A minibinder for Hcp1, one side chain at a time

The target was an Hcp1 family type VI secretion system effector.

Target sequence: MAQDIFLKIDGINGESLDDSHKDEIEVLNWNWEIQQESTMHTGSGGGAGKASVKDLTFEHAIDRASPNLMKYALTGKHVDQAVLVMRKAGGNPLEYLKLTMSDVIITRVRPSGSRDDTERSRETVSLSFAKVKQEYVVQNAQGGSGGAVTTSFDIKGNKET

Starting minibinder: SDEDLTKEEVEERLDRAADEIDALVERMRASGGGEADRLEREIVRRLLEMYAFWRRWKRALAQ

Structure prediction before any mutation:
């Protein structure tokens, strides 16, 4: 694996022993989607579509986070913040992506088994959030001279109660 | 009956289930081989039981 992925969810401890990410959840993979709804075929050209920010979904090995992830999902407990970090592993580690999610609810927990006796069972977990901030560092293809760029944006969501 | 529980009672039961599962996770981490595999299956089963319990309660509320 060329990458480390950590997820810190307020109130929920994972099993990471990493010096910078102790007790965070070690993430195996994740995905996130922003979908623009189009109304172009509704006759008069319609209004602008609304961007739809889908849940962020991740997979991790069943660990000490699992019972609390399930409990939070079932009770609808709001979490103040969840932070996902991607780090280039190896002798020159670089944290090149950080997603800070605010006003988070766990919307799905799906345990699954593994046929492979040497692999721990995994679960898939989805997070819904009202806000997200993305920080990304880009290295220049020419070996880093002149190329690091950090971008940041907020997607403002409003939770209806 | 599960159908008559208050939200607070449901949450207390979910807390107990989570604590029991946490204890199983600790035993699994300290175990190897077949014992770790057995504990893993028990953990998954108990996670599903948390969901099944909650679902019965939510269904009763919808009536």
């Amino acid at each position: 694996m060329a990458q480390d992925i950590f997820l810190k969810i307020d109130g929920i401890n994972g099993e990471s022993l990493d010096d910078s990410h102790k007790d965070e959840i070690e993430v195996l993979n994740w995905n996130w989607e922003i979908q623009q709804e189009s109304t172009m075929h509704t006759g008069s050209g319609g209004g602008a579509g609304k961007a739809s920010v889908k849940d962020l979904t991740f997979e991790h090995a069943i660990d000490r986070a699992s019972p609390n992830l399930m409990k939070y999902a079932l009770t609808g407990k709001h979490v103040d913040q969840a932070v996902l970090v991607m780090r280039k592993a190896g002798g020159n580690p670089l944290e090149y992506l950080k997603l800070t999610m605010s006003d988070v609810i766990i919307t799905r927990v799906r345990p699954s088994g593994s046929r492979d006796d040497t692999e721990r069972s995994r679960e898939t977990v989805s997070l819904s959030f009202a806000k997200v901030k993305q920080e990304y560092v880009v290295q220049n293809a020419q070996g880093g001279s002149g190329g690091a760029v950090t971008t940041s944006f907020d997607i403002k969501g409003n939770k209806e109660t | 009956s599960d159908e008559d529980l208050t939200k607070e009672e449901v949450e207390e039961r979910l807390d107990r289930a989570a604590d029991e599962i946490d204890a199983l996770v600790e035993r699994m981490r300290a175990s190897g081989g077949g014992e770790a595999d057995r504990l893993e299956r028990e953990i998954v089963r108990r996670l599903l039981e948390m969901y099944a319990f909650w679902r019965r309660w939510k269904r009763a509320l919808a009536q």

Every structure and ranking here was computed by modelling the variant with its target, and none was measured.

The first trial, E40D in the binder's second helix, ranked far higher than the start and became the incumbent. Both acids rested against the target's R120 and S121 and hydrogen bonded to the side chain and backbone of S121. The contacts alone do not explain the gain, though aspartate, one carbon shorter, may hold those bonds with less flexibility.

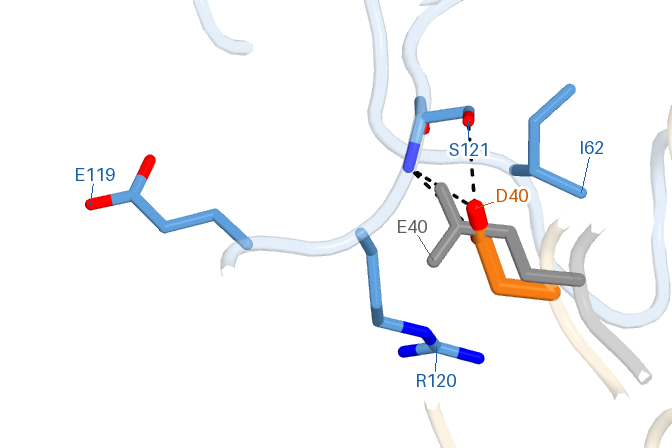
E40D near target R120 and S121, with the old side chain gray, the new one orange and target residues blue. The close-ups each come from a single predicted structure, whose polar contacts are dashed; the text goes by what most predictions agree on, which may be fewer bonds.

M50L, in the same helix, ranked far lower than the incumbent. Methionine had lain against M70 and K71 on a target helix, whereas leucine only grazed M70 and L74, and binder E11 lost its contact with target T75. The shorter, branched side chain probably lacked the reach.

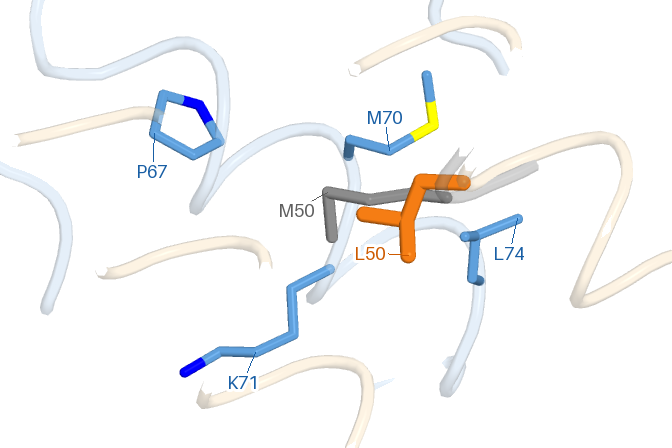
M50L beside target M70, K71 and L74.

L47M also fell far down the ranking. Leucine had touched the target's S66, M70 and P111, spanning a helix and a strand. Methionine kept only the first two, and binder L48 lost P111 as well, suggesting that the cost lay in letting go of this proline.

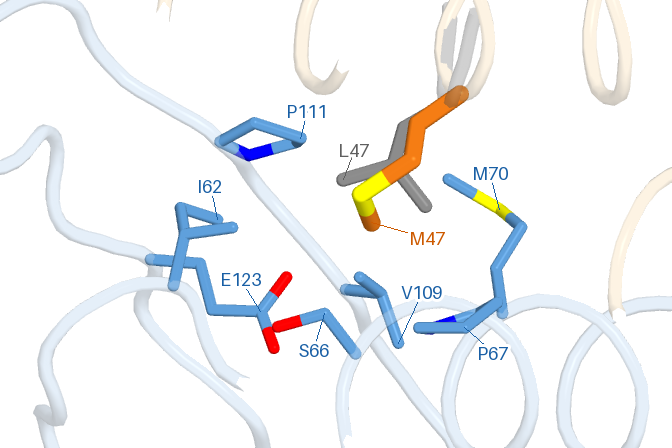
L47M among target residues including S66, M70 and P111.

W54H, toward the end of the second helix, ranked higher and was carried forward. Like tryptophan, histidine leaned on target L74 and hydrogen bonded to its backbone, while binder L14 gained a contact with target K71. A smaller ring that still offers an NH donor may have let the helices settle more comfortably.

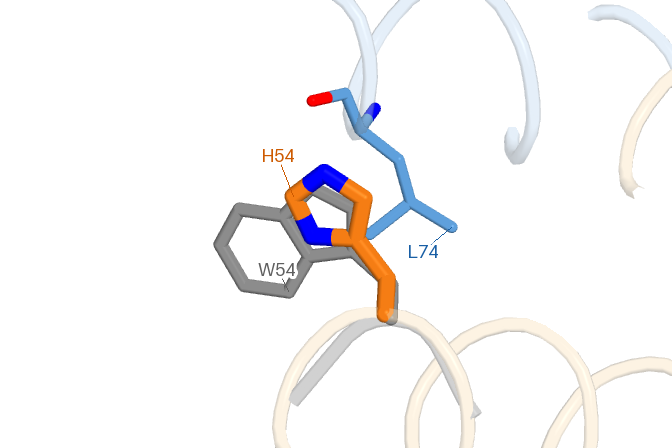
W54H next to target L74.

With L48A, the design ranked far lower. Leucine had covered target P111, but alanine made no lasting contact, and a new one between binder Y51 and target M70 did not compensate. Nonpolar cover for the proline ring again seemed important.

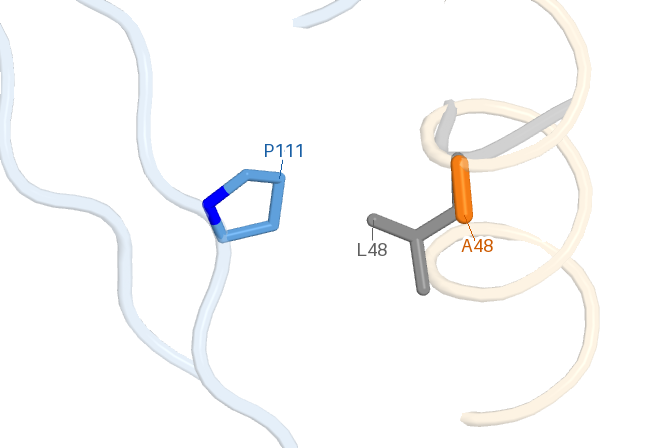
L48A opposite target P111.

D40A landed far below the incumbent. Alanine gave up both hydrogen bonds to target S121 and only brushed it and R120. Binder V44 picked up target I62 and P111, while binder A18 lost target P67. The missing bonds are the likeliest cause, since a methyl group cannot replace them.

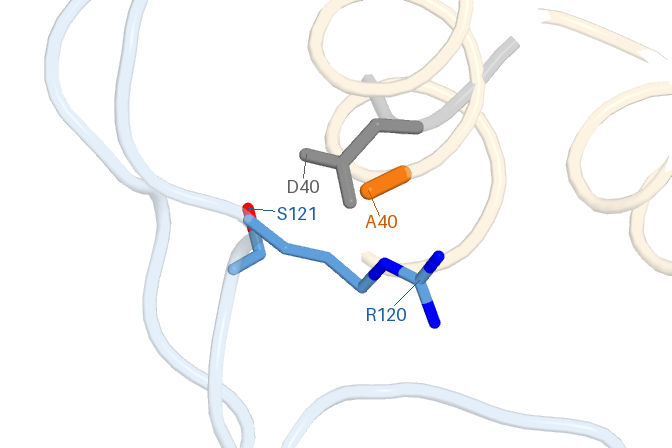
D40A with target R120 and S121.

A larger residue there, D40Y, ranked far lower too. Tyrosine touched the target's I62 and S121 and traded the S121 hydrogen bonds for one to the backbone of S112. Binder V25 and M28 lost target R64 and R120, respectively, so the ring may also have nudged the first helix away.

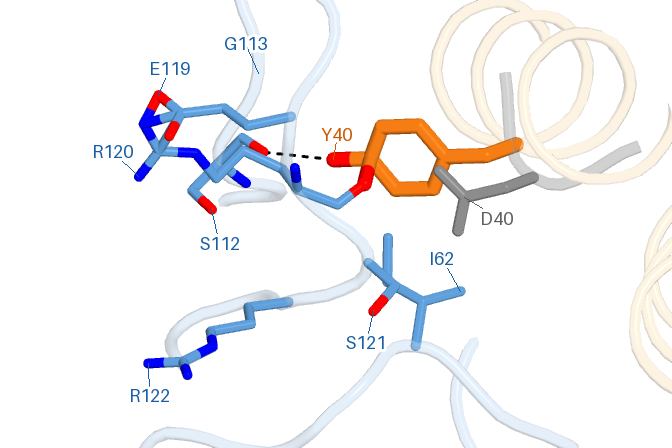
D40Y near target I62, S112, R120 and S121.

The next trial, I43W in the second helix, ranked far lower. Isoleucine had sat against target I62, but the tryptophan variant could not be placed reliably on the target. Crowding is plausible, though there were no trustworthy new contacts to confirm it.

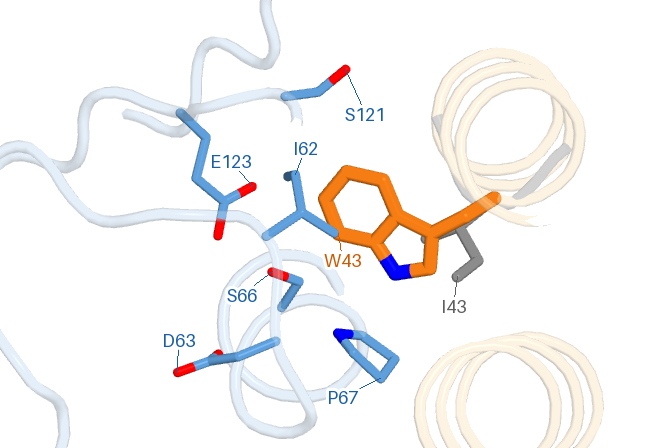
I43W laid onto the earlier design's pose, near target I62, S66 and S121.

D22W, in the first helix, ranked about level with the incumbent and was not kept. Aspartate had skimmed the target's R64 and P67, and tryptophan made fuller contact with R64. Aromatic rings often lie well against arginine, but here that brought no clear benefit.

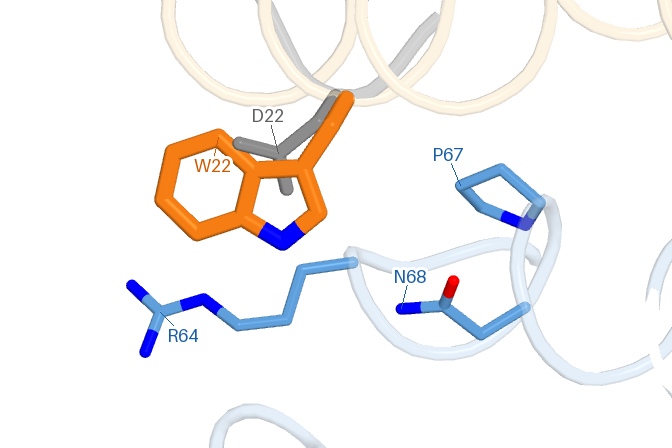
D22W beside target R64, P67 and N68.

Reversing a charge earlier in that helix, E11R, sent the design far lower. Glutamate had rested on target T75, while arginine found no stable partner, although binder Y51 gained target M70. Losing T75 may have mattered, as may adding positive charge near the target helix that carries K71.

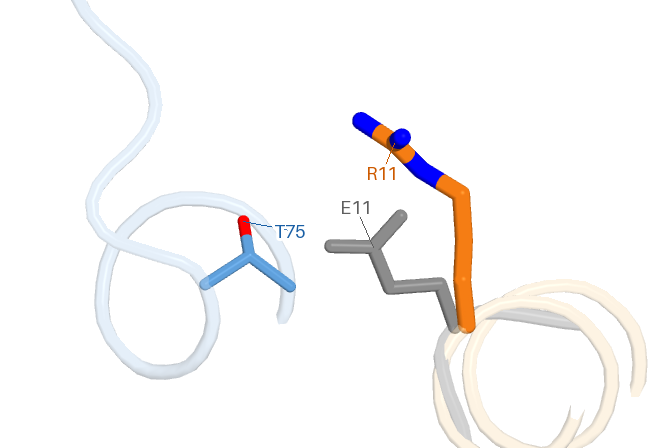
E11R next to target T75.

Y51M, in the second helix, ranked higher and joined E40D and W54H in the incumbent. Tyrosine had by then only glancing contact with the target's M70 and L74, whereas methionine settled against M70, perhaps because a flexible nonpolar chain fits that surface better. Binder L14 lost target K71, and binder D37 was no longer close to the like charge of target D117.

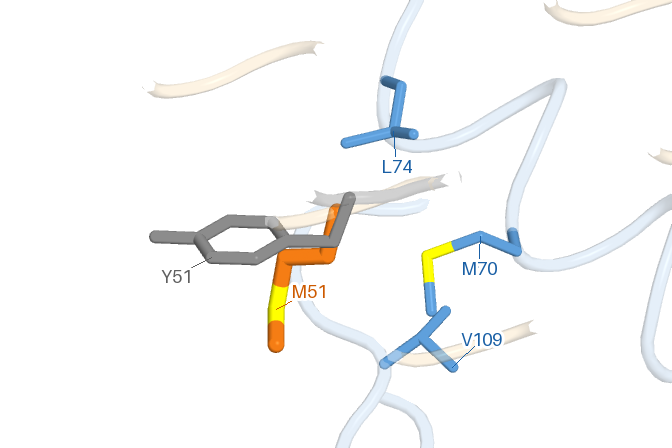
Y51M with target M70, L74 and V109.

Restoring glutamate with D40E ranked lower. Both hydrogen bonds to target S121 survived, and the longer side chain gained contact with target R120 while binder M28 lost it. As in the first trial, the shorter acid appeared to fit better.

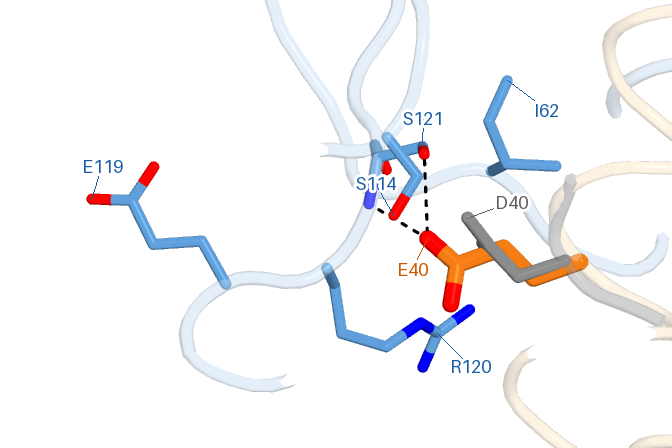
D40E near target I62, R120 and S121.

D15S, in the first helix, left the ranking essentially unchanged, and the incumbent stayed. Aspartate had formed a salt bridge with target K71, which serine hardly reached. That bridge apparently contributed little, as is common when water competes for the charges.

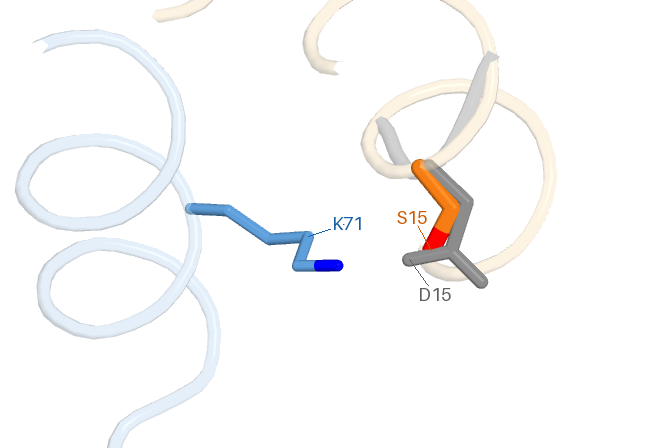
D15S opposite target K71.

D40Q came in lower than the incumbent. Glutamine touched the target's R120 and S121 and kept the hydrogen bond to the S121 backbone, but lost the one to its side chain. Since glutamate had also ranked lower with both bonds intact, extra length may have mattered as much as the missing bond or charge.

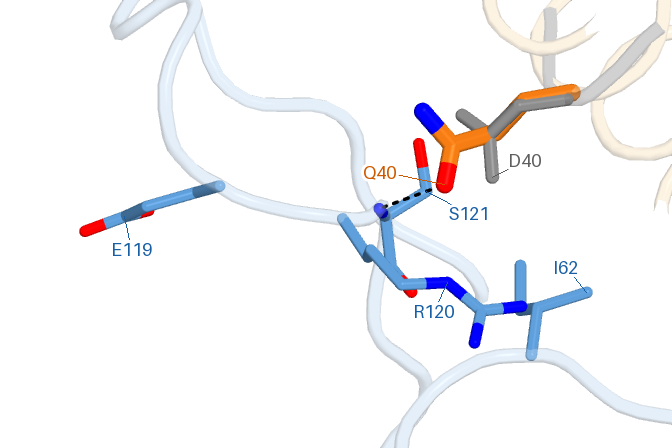
D40Q beside target E119, R120 and S121.

M50L, tried again now that H54 and M51 were in place, ranked lower. Once more, methionine's contacts with target M70 and K71 gave way to a faint touch on M70 and L74. This time binder E11 kept target T75, which points to a cost at position 50 itself.

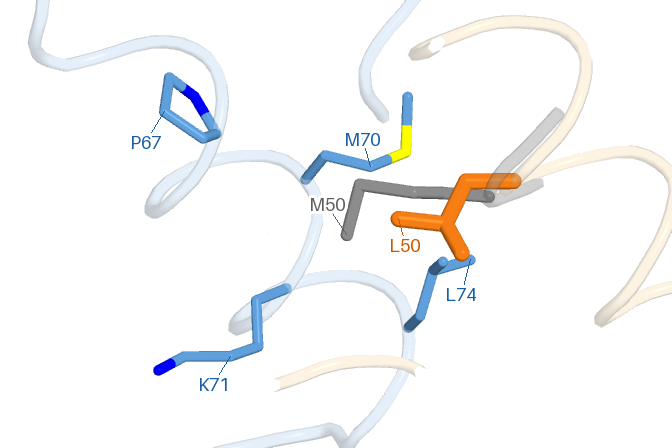
M50L among target P67, M70, K71 and L74.

D40W ranked far lower. Aspartate had bonded twice to target S121, but no dependable arrangement of the complex emerged with tryptophan. Together with the tyrosine result, this suggests that the site is poorly suited to a large ring.

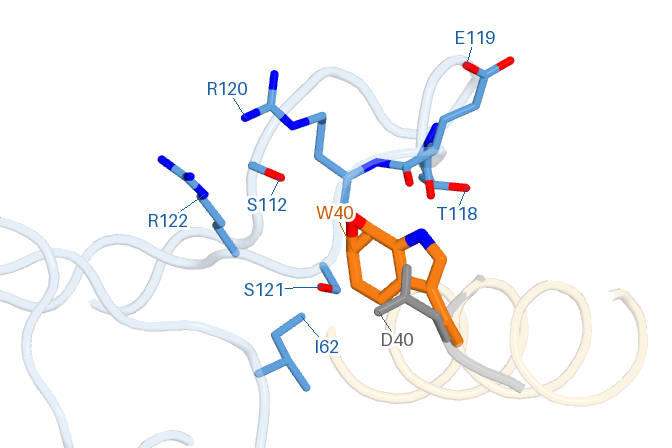
D40W with target residues including I62, R120 and S121.

The reversal H54W put the design lower. Tryptophan still lay against target L74 but lacked histidine's hydrogen bond to the backbone. It had made that bond in the earlier comparison and still trailed histidine, so ring size may be the more consistent explanation.

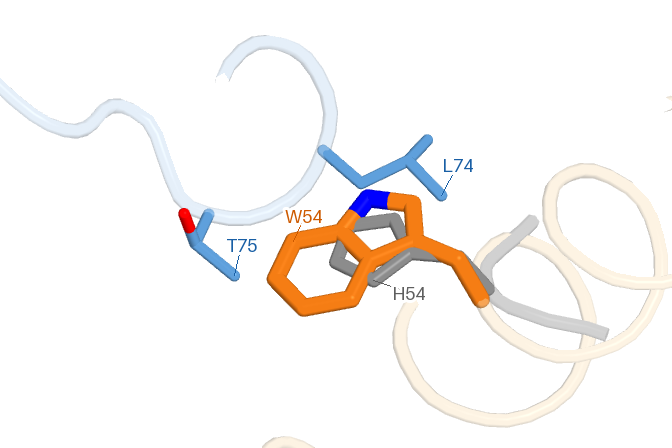
H54W beside target L74 and T75.

D22Y ranked about the same as the incumbent and was not adopted. Tyrosine turned a light touch on target R64 into a firmer one, and binder E26 gained a salt bridge to that arginine. As with tryptophan here, added contact did not mean better predicted binding.

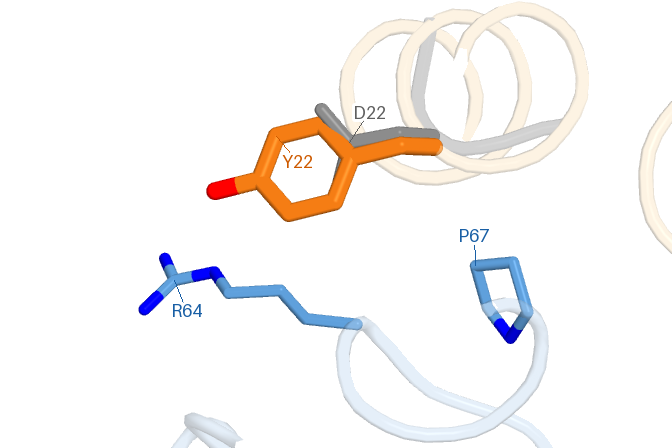
D22Y near target R64 and P67.

The best design overall was E40D+Y51M+W54H, which ranked far higher than the start and had a confidently predicted interface.

Final sequence: SDEDLTKEEVEERLDRAADEIDALVERMRASGGGEADRLDREIVRRLLEMMAFHRRWKRALAQ

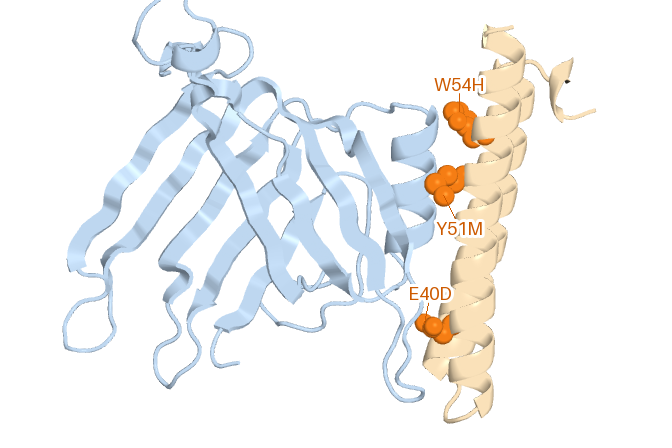
The final complex, with the target pale blue, the binder pale orange and the side chains of E40D+Y51M+W54H as orange spheres.

For this target, the predictions favor a nonpolar stretch on the binder's second helix with a compact hydrogen bonding residue at each end. At one end, aspartate at 40 engages both the backbone and side chain of target S121, and it outranked every smaller, longer or aromatic alternative tried. At the other, histidine at 54 meets the backbone of target L74 and is preferred to tryptophan. Between them, the favored residues are leucines at 47 and 48 to cover target P111, and methionines at 50 and 51 to reach target M70.

On the binder's first helix, the predictions favor keeping glutamate at 11 against target T75, while positions 15 and 22 tolerated the changes tried. They argue against arginine at 11, large rings at 40 or 43, and swaps at 47, 48 or 50 that give up nonpolar contact, even ones as mild as exchanging leucine and methionine.